Side-chain chemistry at an antibody interface with CpcT

The chosen site on the chromophore lyase CpcT/CpeT of Paulinella chromatophora posed a problem of mixed chemistry: its strands and loops placed basic, acidic and nonpolar side chains close together. Structures were modelled, and computation rather than experiment decided whether each change strengthened, weakened or preserved binding.

Target: MSASLSQLVHQLSARFNNQQQAFDNPPLYAHIVVNCRPLVHLLPGSLLIEQSYAMDPLKPYRIRVLRAQTRDEKLIIFSYSLSDEQKYWGSVYEPERMLKIEEKDLQAIEGCNYIVRKKNSNFIGEVEPGCRCLVDRKGVTTYIVSKFELTNKGEMRTLDRGHNPVTHEQLWGSLGGVFEFNRTTDFSKEIPYDWIEEWKK

Starting antibody Fv: VH: QVQLVQSGSELKKPGASVKVSCKASGYTFTSYDMNWVRQAPGQGLEWMGWINPRTGDTTYAQGFTGRFVFSLDTSVSTAYLQISSLKAEDTAVYYCAREFWSGYEAFDYWGQGTLVTVSS VL: DIQLTQSPSFLSASVGDRVTITCRASQGIDYYLAWYQQKPGKAPKLLIYYASTLQSGVPSRFSGSGSGTEFTLTISSLQPEDFATYYCQQYNNWPTFGGGTKVEIK

Numbering runs sequentially along each chain rather than by an antibody scheme. Antibody residues are marked heavy or light; all others belong to the target. Each variant was made from the current lead, initially the starting Fv.

1. Heavy Y32→L + heavy S102→D replaced a tyrosine that grazed G177 and V178 and a serine hydrogen-bonded to E149. With these applied, predicted binding was greatly reduced. No reliable pose emerged. Aspartate may have repelled E149, although neither substitution was tested alone.

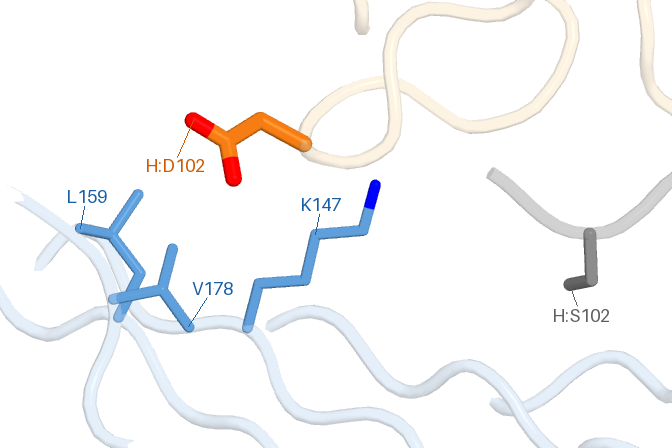
Heavy S102→D near target K147, L159 and V178, with the old binder overlaid on the new pose (old side chain gray, new orange, target residues blue). These views use one predicted model apiece and draw its polar contacts as dashes; the text goes by what most predictions agree on, which may be fewer bonds.

2. Heavy E99→G + heavy A106→D changed two CDR-H3 residues lacking steady target contacts. What the pair produced was much tighter predicted binding, and it became the current lead. Heavy D106 only brushed K147, but the pose shifted: heavy F100 and heavy R54 met R157, which heavy W101 left, and heavy S31 met V178. Glycine may have let the loop settle differently.

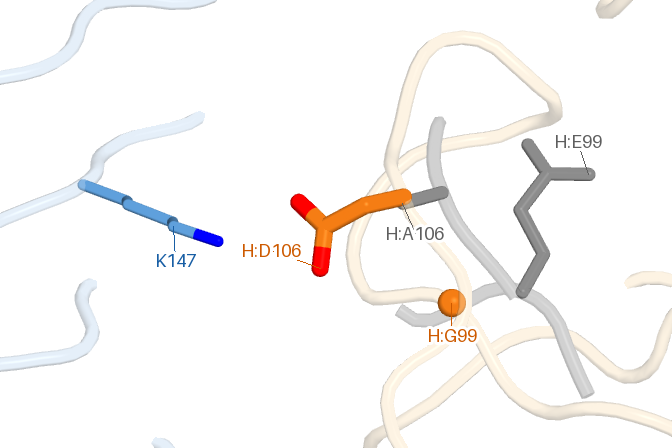
Heavy E99→G + heavy A106→D, with target K147.

3. Heavy R54→E + light T53→L altered an arginine lying against the like-charged R157 and a threonine touching C131. The variant was predicted to associate far less readily than the current lead. Charge reversal might have been expected to help, and no dependable pose was available to explain the loss.

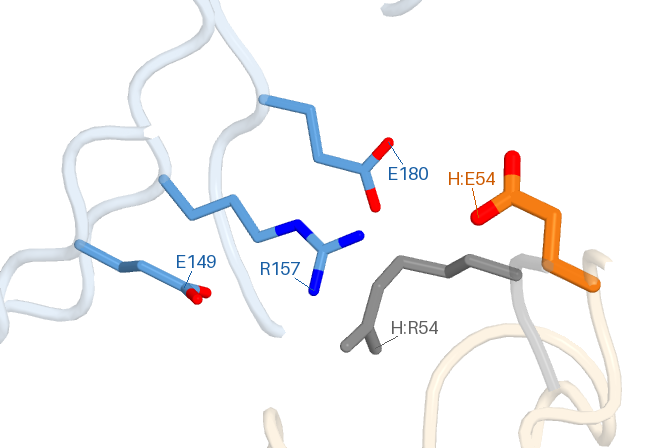
Heavy R54→E, with target E149, R157 and E180.

4. Heavy G99→E + heavy F100→D replaced the contact-free glycine and a phenylalanine resting against K147, R157, L159 and V178. With both applied, modelled binding fell sharply, and the pose was uncertain. Losing the ring's nonpolar surface, crowding the loop, or both could have been responsible.

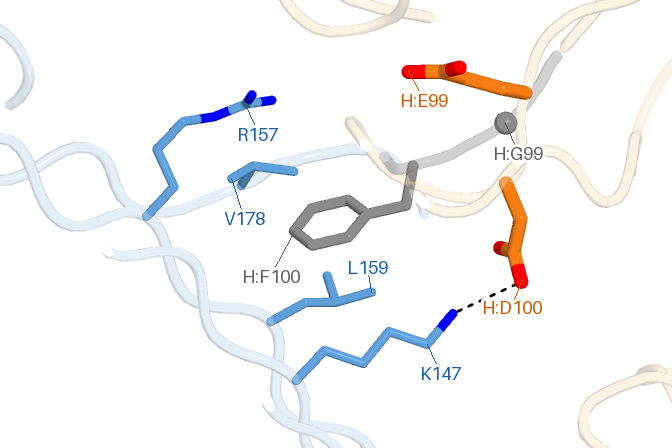
Heavy G99→E + heavy F100→D, with target K147, R157, L159 and V178.

5. Heavy D106→E + light Y31→W lengthened the acid that brushed K147 and enlarged a CDR-L1 ring lying on P129. The result was tighter predicted binding, and both were carried forward. Glutamate formed a salt bridge with K147, while tryptophan covered K74, I115 and P129. Greater reach plausibly helped at either position.

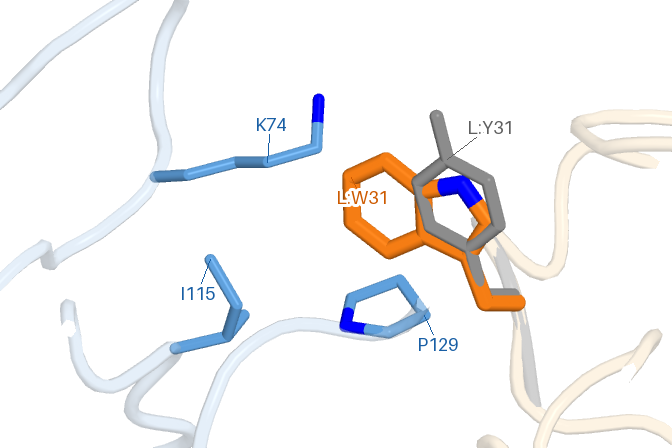
Light Y31→W, with target K74, I115 and P129.

6. Heavy S102→P + light W31→Y exchanged a serine by now without a steady partner and the tryptophan spanning K74, I115 and P129. This variant was computed to associate slightly less readily. Proline grazed E149 and tyrosine kept only P129, a loss perhaps softened by new CDR-H3 contacts with F148 and R157.

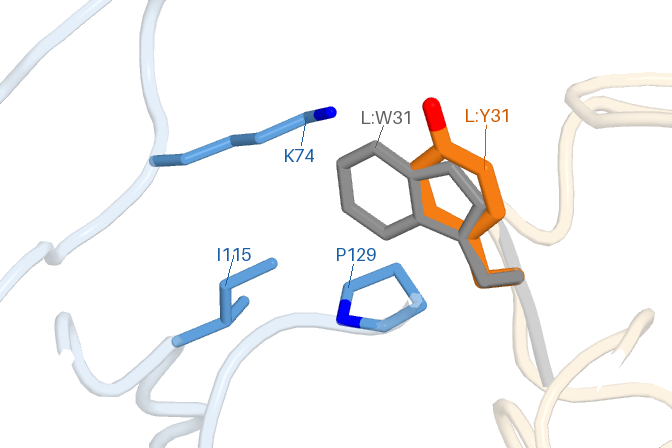
Light W31→Y, with target K74, I115 and P129.

7. Heavy G99→H + light W31→Y removed the same tryptophan along with the contact-free glycine. With these applied, predicted binding was greatly reduced. Tyrosine retained I115 and P129, and histidine found no partner, but the pose shifted and CDR-H1 lost contacts with Y29 and V178. Since the preceding variant had carried this tyrosine at little cost, bulk at heavy 99 was the likelier cause.

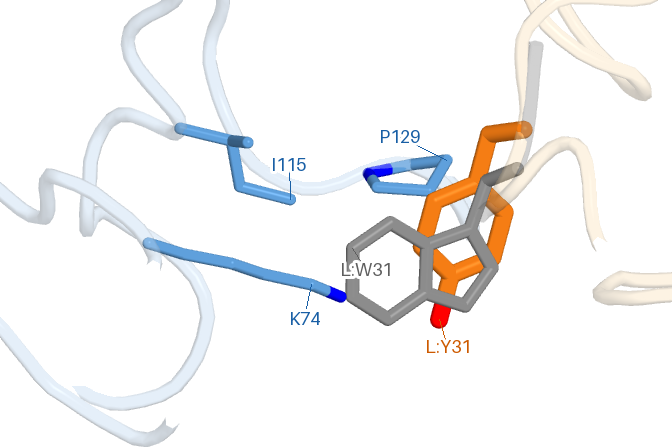
Light W31→Y beside target K74, I115 and P129.

8. Heavy G99→E + heavy E106→Y + light W31→Y changed that glycine and tryptophan again, together with the acid paired with K147. What they produced was much weaker modelled binding. Heavy Y106 scarcely reached K147, and the pose moved, returning heavy W101 to R157 and T158. The shift again suggested crowding at heavy 99, possibly compounded by the lost salt bridge.

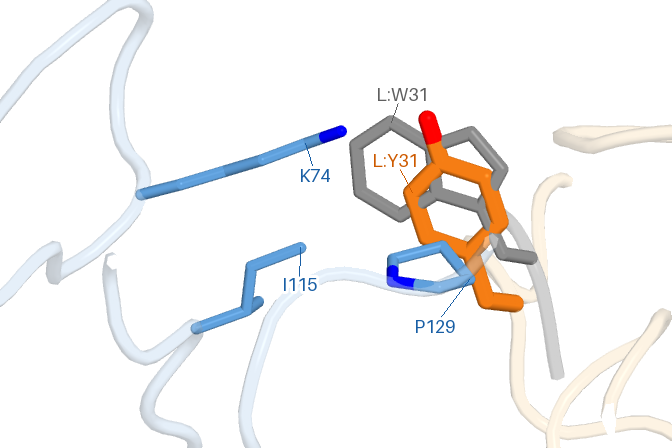
Light W31→Y, shown with target K74, I115 and P129.

9. Heavy S102→G removed a side chain that had no steady target contact. The variant was predicted to associate more readily and became the current lead. Glycine made no steady contact either, but the heavy F100 backbone gained a hydrogen bond to R157, and heavy W101 gained one to the F148 backbone, while light S56 lost its bond to H168. Added flexibility probably helped the neighbouring aromatics settle.

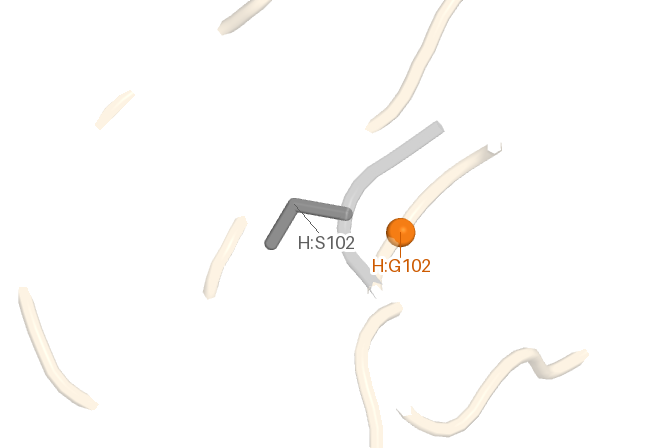
Heavy S102→G, with no target residue close enough to draw.

10. Heavy W101→Y + light W31→Y + light W94→H replaced three tryptophans. The first lay across I124, G125, E126, K147 and F148, the second now touched only P129, and the third had no steady partner. With these applied, predicted binding was slightly reduced. Heavy Y101 moved onto N122, I124 and E149, hydrogen-bonding to N122 and the K119 backbone, which may have partly compensated for the smaller ring.

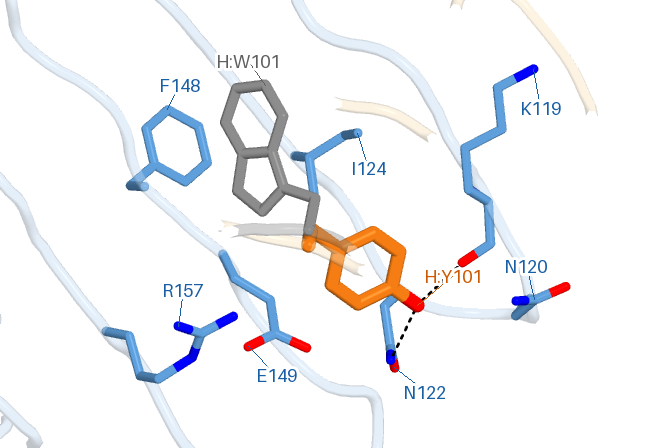
Heavy W101→Y, with target K119, N122, I124, F148 and E149.

11. Light L54→N made a CDR-L2 residue resting on H168 polar. What it produced was essentially unaltered predicted binding, and the current lead stood. Asparagine kept the contact, suggesting that H168 did not require a hydrophobic partner.

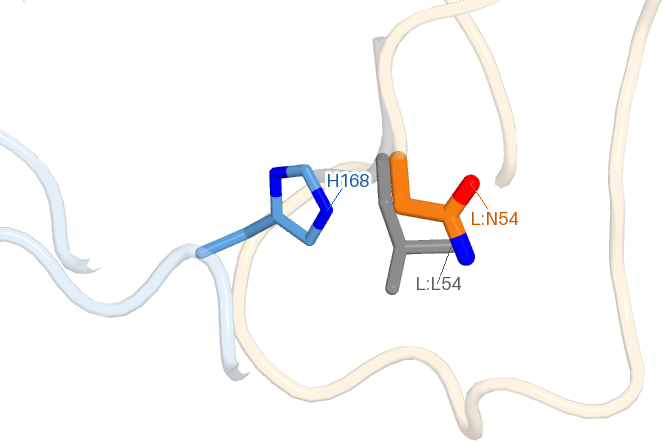
Light L54→N, with target H168.

12. Heavy W101→Y + light W31→Y replaced the tryptophans bonded to F148 and lying on P129, respectively. The variant was computed to associate slightly less readily. Heavy Y101 touched I124 and E149 without the F148 bond, a plausible cost, while light Y31 kept P129. The resemblance to variant 10 implied that light W94→H had mattered little.

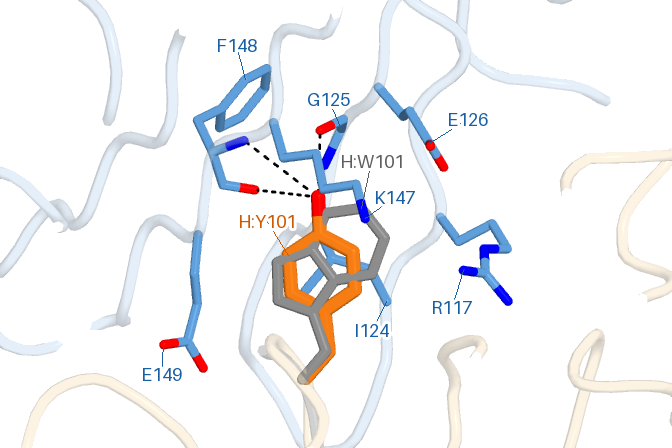
Heavy W101→Y, with target I124, G125, E126, K147, F148 and E149.

13. Heavy Y32→I exchanged a CDR-H1 ring that sat against V178. With it applied, modelled binding was roughly maintained, and the current lead was kept. Isoleucine only skimmed V178, but new hydrogen bonds elsewhere, to G176, R117 and H168, may have made up the difference.

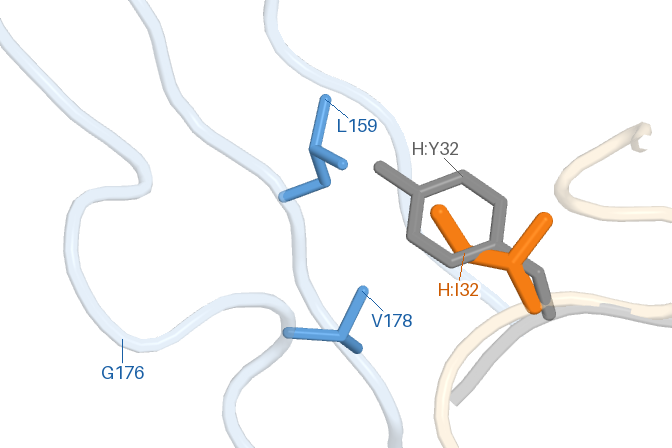
Heavy Y32→I, with target L159, G176 and V178.

14. Heavy W101→Y + heavy Y109→S + light T53→R altered the tryptophan bonded to F148, a tyrosine without steady contacts and the threonine on C131. Together they gave slightly weaker predicted binding. Arginine formed a salt bridge with E126 and lay against C131, Y143 and V145, while heavy Y101 again turned to N122. The added contacts apparently did not outweigh the other changes.

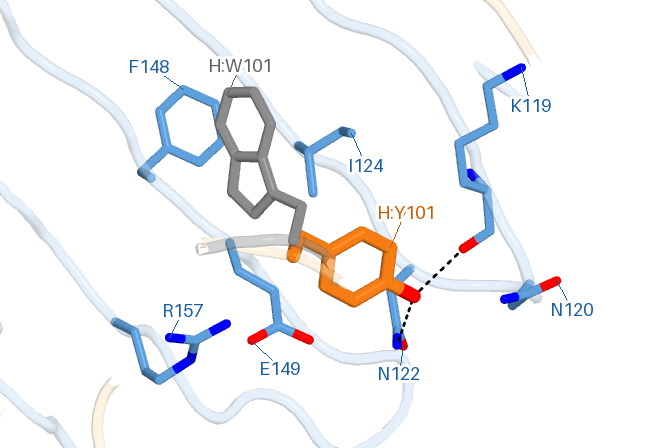
Heavy W101→Y beside target K119, N122, I124, F148 and E149.

The best design was variant 9, which was predicted to bind far better than the start. It carried heavy E99→G + heavy S102→G + heavy A106→E + light Y31→W.

Final Fv: VH: QVQLVQSGSELKKPGASVKVSCKASGYTFTSYDMNWVRQAPGQGLEWMGWINPRTGDTTYAQGFTGRFVFSLDTSVSTAYLQISSLKAEDTAVYYCARGFWGGYEEFDYWGQGTLVTVSS VL: DIQLTQSPSFLSASVGDRVTITCRASQGIDWYLAWYQQKPGKAPKLLIYYASTLQSGVPSRFSGSGSGTEFTLTISSLQPEDFATYYCQQYNNWPTFGGGTKVEIK

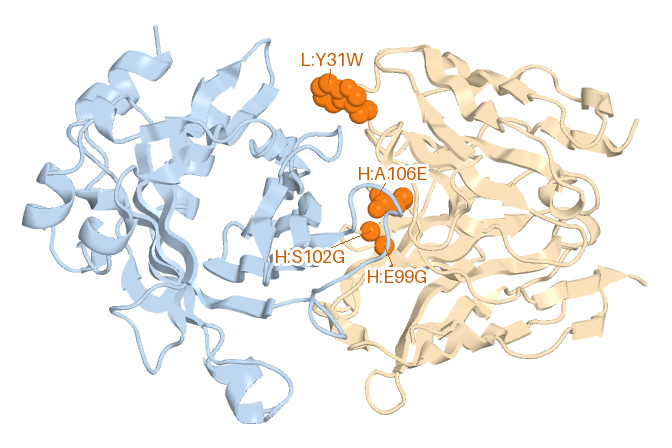
The final complex, with the target pale blue, the antibody pale orange and side chains differing from the start as orange spheres.

The predictions favored a CDR-H3 that combined aromatic surface, acidic side chains and flexibility. Heavy F100 covered L159, V178 and the neighbouring K147 and R157, heavy W101 spanned the strands bearing I124 and F148, and heavy E105 and heavy E106 paired with K147. Glycine was preferred at heavy 99 and heavy 102, although only the latter was tested alone. The light chain supplied an acid, light D30, for K74, backbone hydrogen bonds for R117, and rings for P129 at light 50 and light 31, the latter probably best as tryptophan. Heavy 32 tolerated isoleucine, and light 54 asparagine. On the evidence of combined substitutions, the predictions argued against larger side chains at heavy 99, acids at heavy 54, 100 or 102 and, more mildly, tyrosine at heavy 101.